# Substitutions in a 70-residue minibinder against a BFN domain-containing protein from Bacillota

Target, BFN domain-containing protein (Bacillota): MIPVKVKEIAFDIAMNPVLLLTDEAGKRLLPIWIGPFEAHSIALALEGVSIGRPLTHDLLKSVCEQLGAEVKSVVITDVRDGTYYAELHLKINDREAIIDARPSDAVALALRTVSPIYITEKVADYALTPEELYSPETEEARILRLPEEKKLH
Starting design, the first template: RPIFPISESVSPRTFIEAMEKYIIAIQNGSFSSLEELIDSVDNSGLDEEVKRLLKALLKKYYEAFEERRQ

Predicted structure:
Amino acid sequence: MIPVKVKEIAFDIAMNPVLLLTDEAGKRLLPIWIGPFEAHSIALALEGVSIGRPLTHDLLKSVCEQLGAEVKSVVITDVRDGTYYAELHLKINDREAIIDARPSDAVALALRTVSPIYITEKVADYALTPEELYSPETEEARILRLPEEKKLH
Amino acid sequence: RPIFPISESVSPRTFIEAMEKYIIAIQNGSFSSLEELIDSVDNSGLDEEVKRLLKALLKKYYEAFEERRQ
């Protein structure tokens, strides 16, 4: 398990939102493509902006609190065929519960609950240096050619 | 080709506050088209780099919002 934190929401050349996760040293970045609703939710949590009415992820936090479920951690566990998978690790009284979640939803909740985010070694193998991520050469063609139907996380 | 980090050229808080204003307006049906939304951002008093990034996000949000409403 490798600890990561949210660096920011970024955009590819086609302006699709990208969640950037970074290691504690800032040496590697894991890009995860996400939907615009989830990008909005994460961005608000990163900057602490309150909007009066709860978003879905604010409601999810409140439901956890009302039911006595503590968000212990979030783990981005696997990547298969370009799709990332995540888990919410909850503590309910003295019991543990693990719930499958989209990475975007898991991260949005973790930011609101101030819970640690981890990735597995397998997922970390997909992380890039800043030079690789921002280079015009090696990743540009793949980003530009991602299908419209690619799964959002 | 490169991913554009918001934080290098724009205050994240300023960007997020502007973004939220427009998202609320989209949700309230204040724009009849994407073009009207983009024109509204262009006519704002925001810094040009904020406008550029804001239009990028709002376009994706507006398109997803309109599709979801159908």

Every structure, contact and outcome below is computed from predicted models; nothing here has been measured.

1. Candidate 1 carries one substitution, isoleucine 23 to threonine, in the binder's first helix. The template has no reliably modelled placement on the target, so no partner can be named for Ile23. The substitution is predicted to be deleterious, and the template is kept. Thr23 has no dependable contacts either. Threonine puts a hydroxyl where isoleucine is purely hydrocarbon, which may be unwelcome here, but the models do not show why.

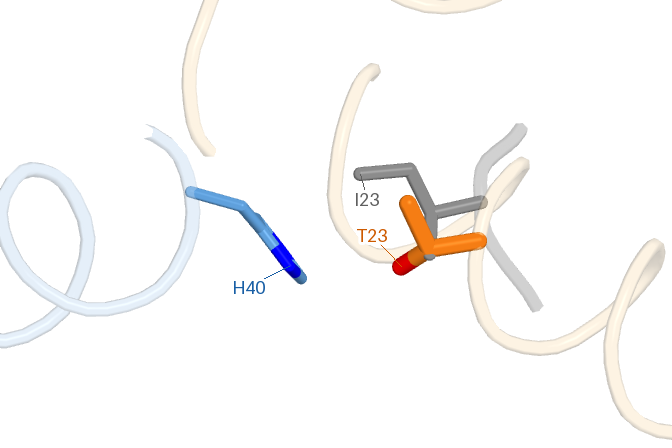
Binder isoleucine 23 to threonine, with the old side chain in gray, the new one in orange and the target's His40 in blue. In every panel, a dashed line is a polar contact in that particular model; a bond that most other predictions lack is treated as absent in the text.

2. Candidate 2 combines phenylalanine 4 to tyrosine, in the N-terminal loop, with alanine 56 to arginine, in the third helix. Neither original residue has a contact that can be read with confidence. Together the substitutions are expected to reduce affinity, so the template stands. The new residues cannot be placed reliably. Arginine adds bulk and positive charge where alanine is small and neutral, a possible cost, but the pair is not separated.

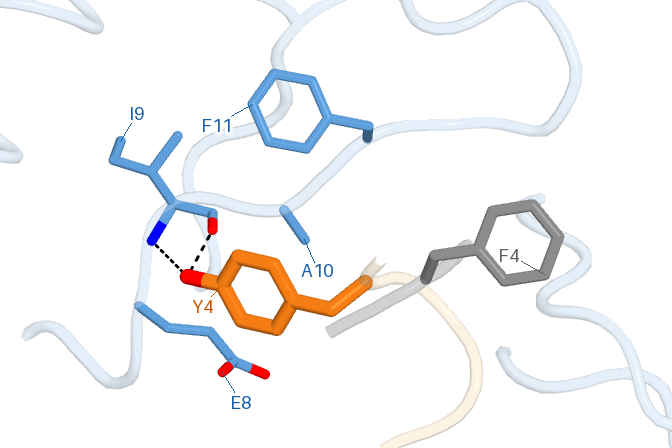
Binder phenylalanine 4 to tyrosine, drawn with the target's Glu8, Ile9, Ala10 and Phe11.

3. Candidate 3 changes two third-helix residues, lysine 60 to phenylalanine and phenylalanine 65 to leucine. The template's uncertain placement leaves the partners of both undefined. The pair is predicted to be deleterious and is not adopted. No trustworthy contacts appear for Phe60 or Leu65, so the models offer no explanation and do not show which change matters more.

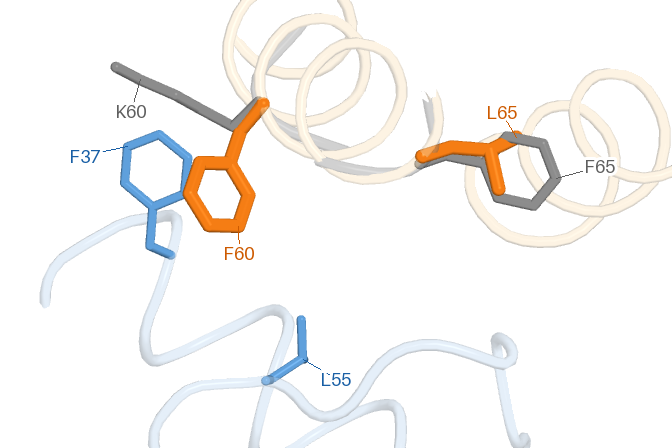
Binder lysine 60 to phenylalanine and phenylalanine 65 to leucine, with the old binder laid onto the new pose and the target's Phe37 and Leu55 shown.

4. Candidate 4 pairs proline 2 to glycine, near the N-terminus, with lysine 60 to isoleucine, in the third helix. What Pro2 and Lys60 touch in the template remains unknown. The combination is expected to reduce affinity, and the template is unchanged. Gly2 and Ile60 also lack a dependable position. Glycine makes a chain more flexible than proline does, which could loosen the loop, though the loss of the lysine's charge could matter equally.

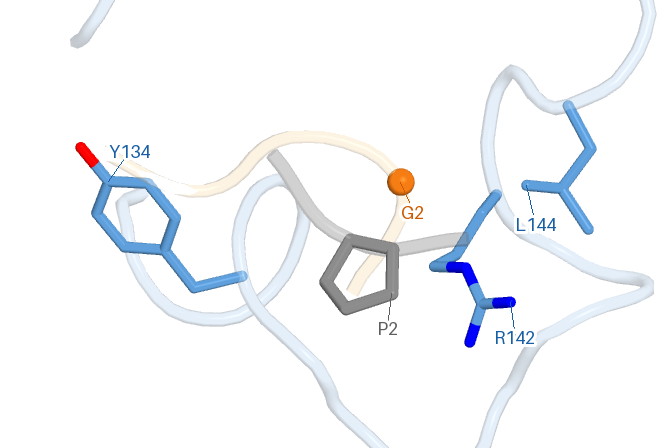
Binder proline 2 to glycine, drawn with the target's Tyr134, Arg142 and Leu144.

5. Candidate 5 joins phenylalanine 4 to methionine, in the loop, with alanine 64 to leucine, in the third helix. Again, the template gives no reliable view of what either residue meets. The two substitutions together are predicted to be deleterious, so neither is retained. The new side chains are no better defined. Leucine is larger than alanine and may crowd its surroundings, but no contact tests that idea.

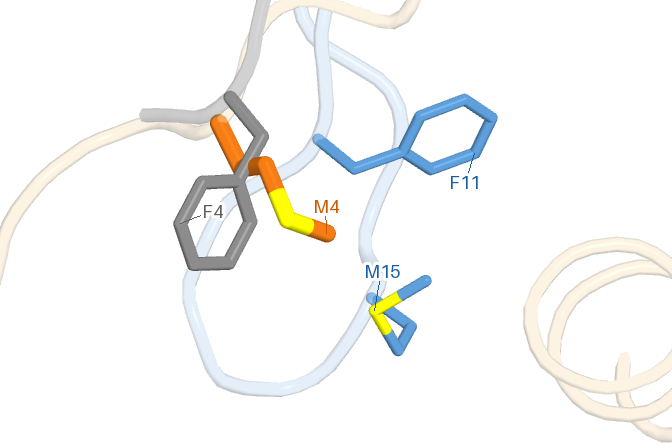
Binder phenylalanine 4 to methionine, drawn with the target's Phe11 and Met15.

6. Candidate 6 has arginine 1 to glycine, at the N-terminus, and leucine 53 to tyrosine, in the third helix. Neither Arg1 nor Leu53 has a defined partner in the template. The pair is predicted to be beneficial and becomes the new template. Contacts can now be read: Tyr53 lies against the target's Phe11, while Gly1 only brushes Glu139. An aromatic side chain suits an aromatic neighbor, a plausible source of the gain, but the two substitutions are not tested apart.

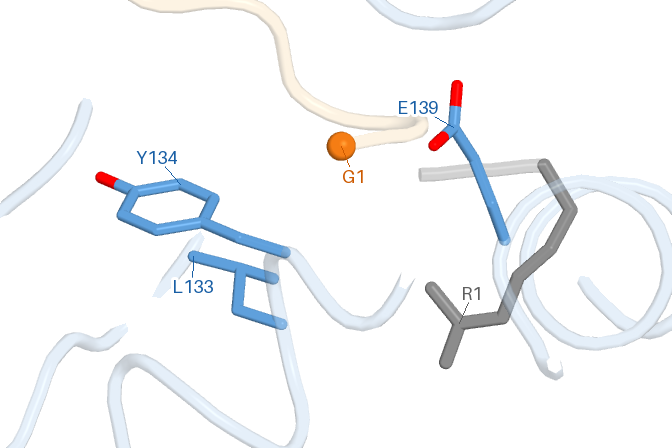
Binder arginine 1 to glycine, with the old binder laid onto the new pose and the target's Leu133, Tyr134 and Glu139 shown.

7. Candidate 7 makes three substitutions: phenylalanine 4 to tyrosine, phenylalanine 15 to valine and tyrosine 61 to methionine. In the template, Phe4 bonds backbone to backbone with Phe11 and rests on Asp12 and Ile13. Phe15, in the first helix, grazes Phe11, and Tyr61, in the third, covers Pro36, Phe37 and His40. The set is predicted to be deleterious, and the template is retained. Tyr4 and Met61 keep their predecessors' contacts, but Val15 has no lasting one, perhaps because it is smaller. Elsewhere, Ile6 and Ser7 lose hydrogen bonds to Glu8, while Ile16 gains Leu44 and Lys60 bonds to the backbone of Ala14. No single change can be blamed.

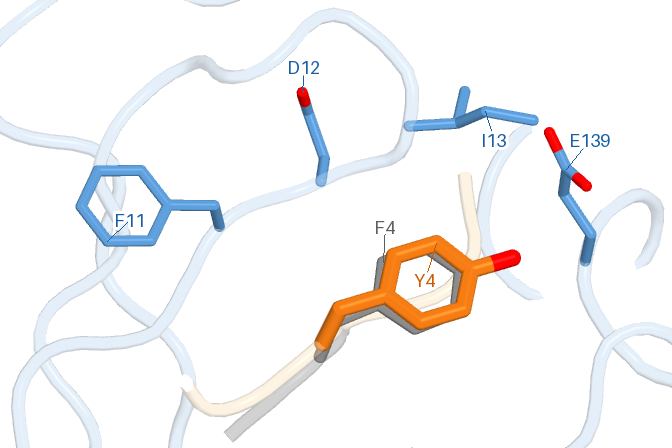
Binder phenylalanine 4 to tyrosine, drawn with the target's Phe11, Asp12, Ile13 and Glu139.

8. Candidate 8 introduces three methionines, replacing phenylalanine 4, isoleucine 6 and leucine 57. Phe4 has the contacts just described. Ile6 bonds to Glu8 through its own backbone and leans on Phe11, and Leu57, in the third helix, sits against Phe11 and Pro36. The set is predicted to be neutral, so the template does not change. Met57 holds both partners and adds Ala39 and His40. Met4 keeps only its backbone bond, and Met6 gives up Phe11. Met19 also loses Leu44, and Ala56 loses Phe11. These gains and losses may roughly cancel.

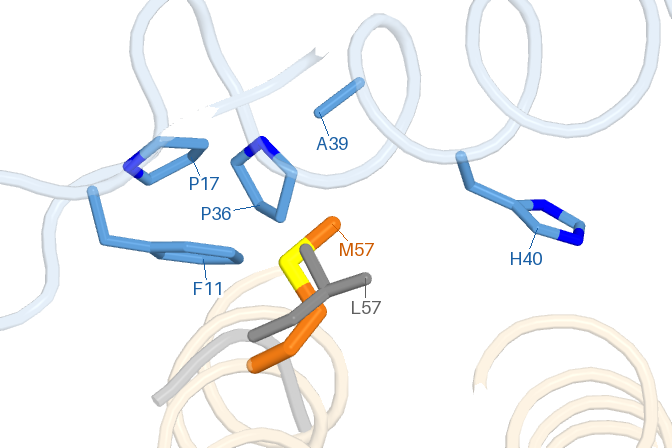
Binder leucine 57 to methionine, drawn with the target's Phe11, Pro17, Pro36, Ala39 and His40.

9. Candidate 9 pairs proline 2 to asparagine with isoleucine 23 to tyrosine. Pro2 bonds backbone to backbone with the target's Ile13, and Ile23 packs against His40. The pair is expected to reduce affinity strongly, leaving the template in place. Neither new residue has a reliable position, and the contacts of both originals are gone. Tyrosine is bulkier than isoleucine and carries a hydroxyl, so it may fit poorly beside His40, but this pair alone cannot assign the loss.

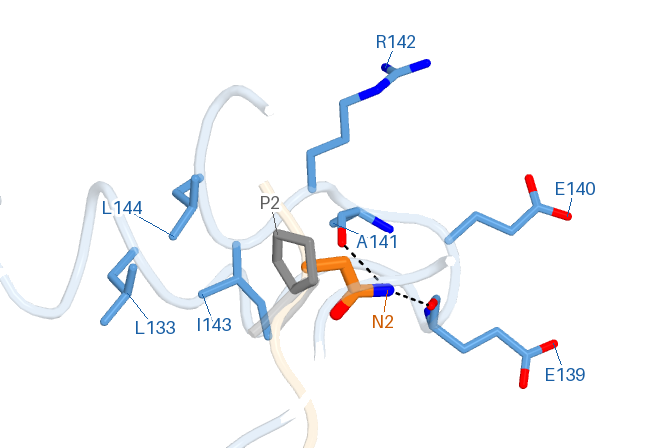
Binder proline 2 to asparagine, drawn with the target's Leu133, Glu139, Glu140, Ala141, Arg142, Ile143 and Leu144.

10. Candidate 10 combines phenylalanine 4 to methionine, proline 5 to lysine and isoleucine 16 to alanine. Phe4 still has its Phe11 backbone bond and its packing on Asp12 and Ile13. Pro5 touches Glu8 and Tyr134, and Ile16, in the first helix, covers Ala43, Glu47 and Val49. The set is predicted to be beneficial and replaces the template. Met4 keeps all of Phe4's contacts and reaches the side chains of Phe11 and Met15. Lys5 retains only Tyr134, and Ala16 only Glu47, while the neighboring Glu17 gains Val49. Ile3 loses Leu20, and Ile6 and Ser7 lose backbone bonds to Glu8. Methionine's flexible, nonpolar chain may help at position 4, but the credit cannot be divided.

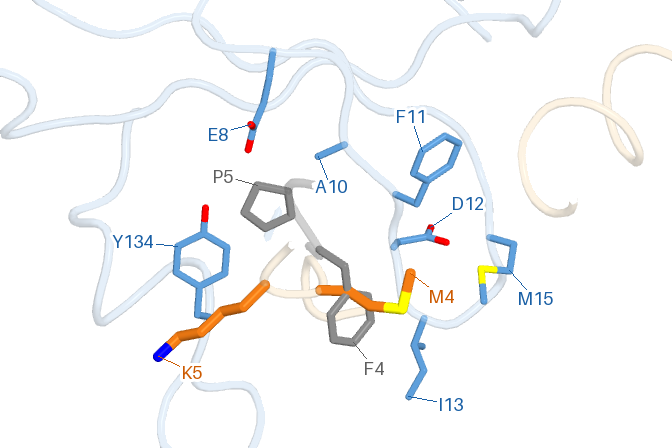
Binder phenylalanine 4 to methionine and proline 5 to lysine, drawn with the target's Glu8, Ala10, Phe11, Asp12, Ile13, Met15 and Tyr134.

11. Candidate 11 has isoleucine 6 to tryptophan and leucine 57 to valine. Ile6 now makes only light contact with Glu8, Ile9 and Ala10, while Leu57 spans Phe11 and Pro36. The pair is predicted to be deleterious and is set aside. Trp6 gains a side-chain bond to the backbone of Ile9 and packs on Phe11. Phe15 also meets Phe11, and Tyr53 meets Met15. Against this, Val57 loses Pro36, Met19 loses Ala43 and Leu44, and Ala56 loses Phe11. Valine's shorter side chain probably explains the missing Pro36 contact, though not necessarily the whole outcome.

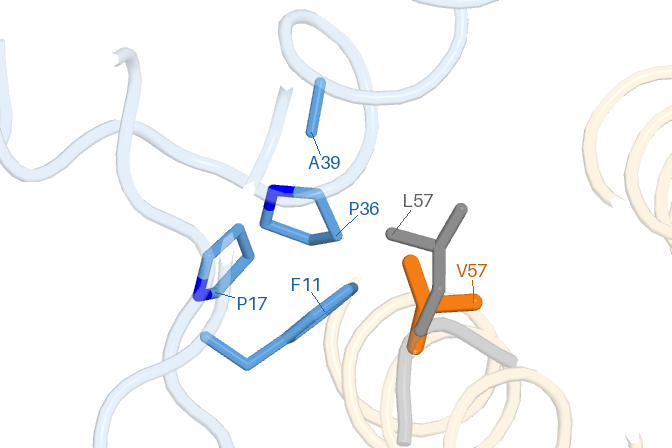
Binder leucine 57 to valine, drawn with the target's Phe11, Pro17, Pro36 and Ala39.

12. Candidate 12 tests isoleucine 23 to tyrosine alone. In the template, Ile23 packs on His40. The substitution is expected to reduce affinity strongly, and the template remains. Tyr23 has no dependable placement, and the His40 contact disappears. This single change is therefore enough to produce a large predicted loss. As with threonine, a hydroxyl enters a place that isoleucine fills with hydrocarbon alone, a likely part of the problem.

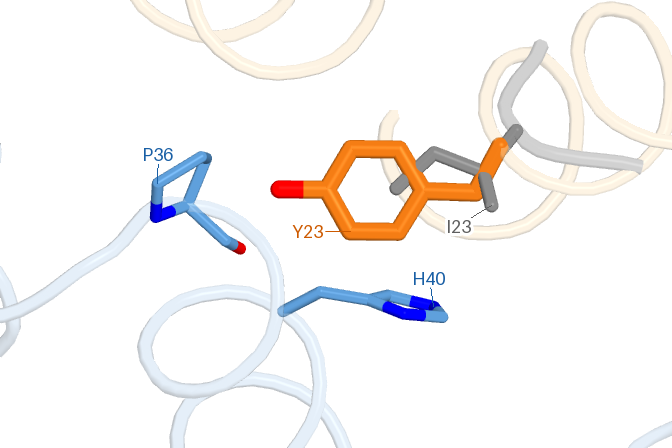
Binder isoleucine 23 to tyrosine, with the variant laid onto the earlier design's pose and the target's Pro36 and His40 shown.

13. Candidate 13 carries arginine 13 to lysine, in the first helix. The arginine side chain hydrogen-bonds to the backbone of the target's Glu47. The substitution is predicted to be neutral, and the template is kept. Lys13 makes only light contact with Glu47 and Gly48, without the bond. Both residues are positively charged, which may be why so little changes beside an acidic residue.

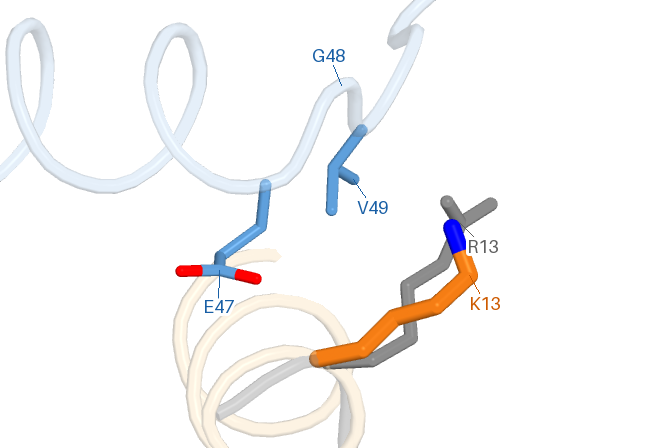
Binder arginine 13 to lysine, drawn with the target's Glu47, Gly48 and Val49.

14. Candidate 14 repeats arginine 13 to lysine and adds isoleucine 6 to methionine. Arg13 bonds to the Glu47 backbone, and Ile6 lightly touches Glu8, Ile9 and Ala10. Together they are predicted to be beneficial, and this candidate becomes the template. Here Lys13 does keep the bond to the Glu47 backbone. Met6 has no lasting target contact, Phe15 gains Phe11 and Ala56 loses it. Since lysine 13 alone is neutral, the gain appears to depend on Met6, by itself or in combination; the contacts do not reveal how.

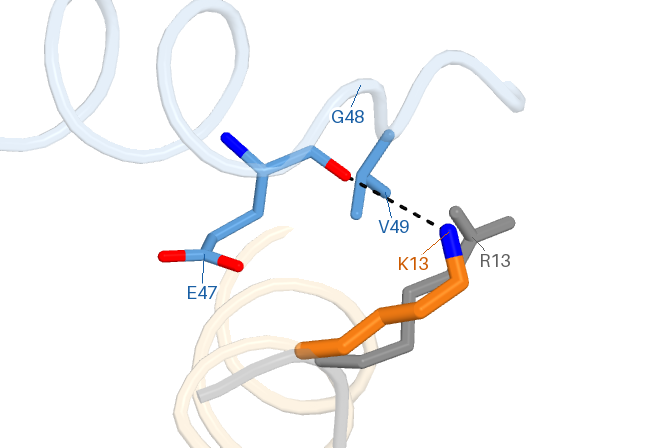
Binder arginine 13 to lysine, in the candidate that also carries methionine 6, drawn with the target's Glu47, Gly48 and Val49.

15. Candidate 15 returns to proline 2 to asparagine, now by itself. Pro2 bonds backbone to backbone with Ile13 and also packs on it. The substitution is predicted to be neutral, so the template stays as it is. Asn2 preserves the backbone bond but packs on Glu137 instead of Ile13. Ala56 gains Phe11, and Phe65 loses Phe37. Survival of the backbone bond probably accounts for much of the tolerance.

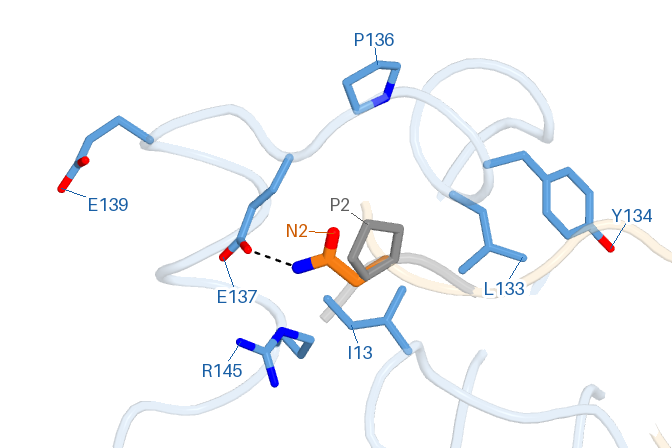
Binder proline 2 to asparagine, drawn with the target's Ile13, Leu133, Tyr134, Pro136, Glu137, Glu139 and Arg145.

16. Candidate 16 has proline 12 to lysine, at the start of the first helix. Pro12 packs on Glu47. The substitution is predicted to be beneficial, and it enters the template. Lys12 keeps Glu47 and adds Glu8, with which it forms a salt bridge. Glu17 gains Ile51 and Ala56 gains Phe11, while Met4 loses Ile13 and Phe15 loses Phe11. The opposite charges of lysine and glutamate are the likeliest reason for the gain.

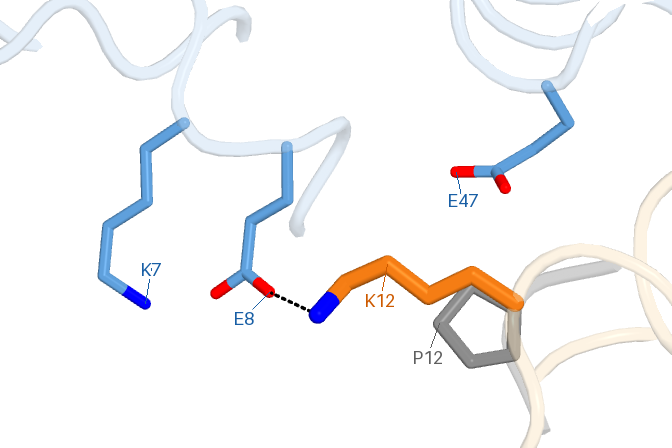
Binder proline 12 to lysine, drawn with the target's Lys7, Glu8 and Glu47.

Candidate 16 is the best design overall, and its predicted affinity is far better than that of the starting design. It carries Gly1, Met4, Lys5, Met6, Lys12, Lys13, Ala16 and Tyr53.

Best design: GPIMKMSESVSKKTFAEAMEKYIIAIQNGSFSSLEELIDSVDNSGLDEEVKRYLKALLKKYYEAFEERRQ

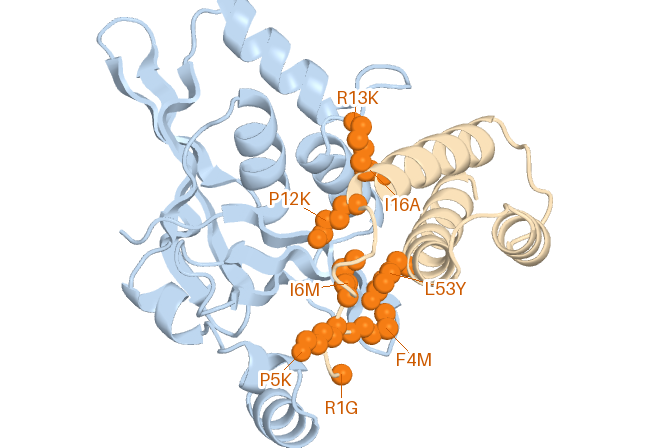
The whole complex of the best design, with the target in pale blue, the binder in pale orange and the side chains that differ from the start as orange spheres.

What the target wants from a binder

The predictions favor a nonpolar third-helix face against the target's Phe11, Met15, Pro36 and Phe37. Tyr53, Ala56, Leu57, Tyr61 and Ala64 supply it in the best design, while Lys60 adds a hydrogen bond to Asn16. Phenylalanine and isoleucine at 60 appear only in losing pairs, so lysine is the safer choice, without proof that either was at fault. At 57, methionine belongs to a neutral set and valine to a losing one.

In the first helix, position 23 gives the clearest lesson: keep isoleucine against His40, and avoid tyrosine and threonine. Met19 packs nearby on His40, Ala43 and Leu44, and Glu20 bonds to His40 and the Gly52 backbone. Close to Glu8 and Glu47, positive charge is favored: lysine at 12 is beneficial alone, and lysine at 13 is at least as acceptable as arginine.

In the N-terminal loop, the backbone bonds of residues 2 and 4 to Ile13 and Phe11 are worth preserving. Proline and asparagine both serve at 2. Methionine at 4 has mixed results in combinations but belongs to the best design. At 6, methionine looks preferable to tryptophan, though neither was tested alone.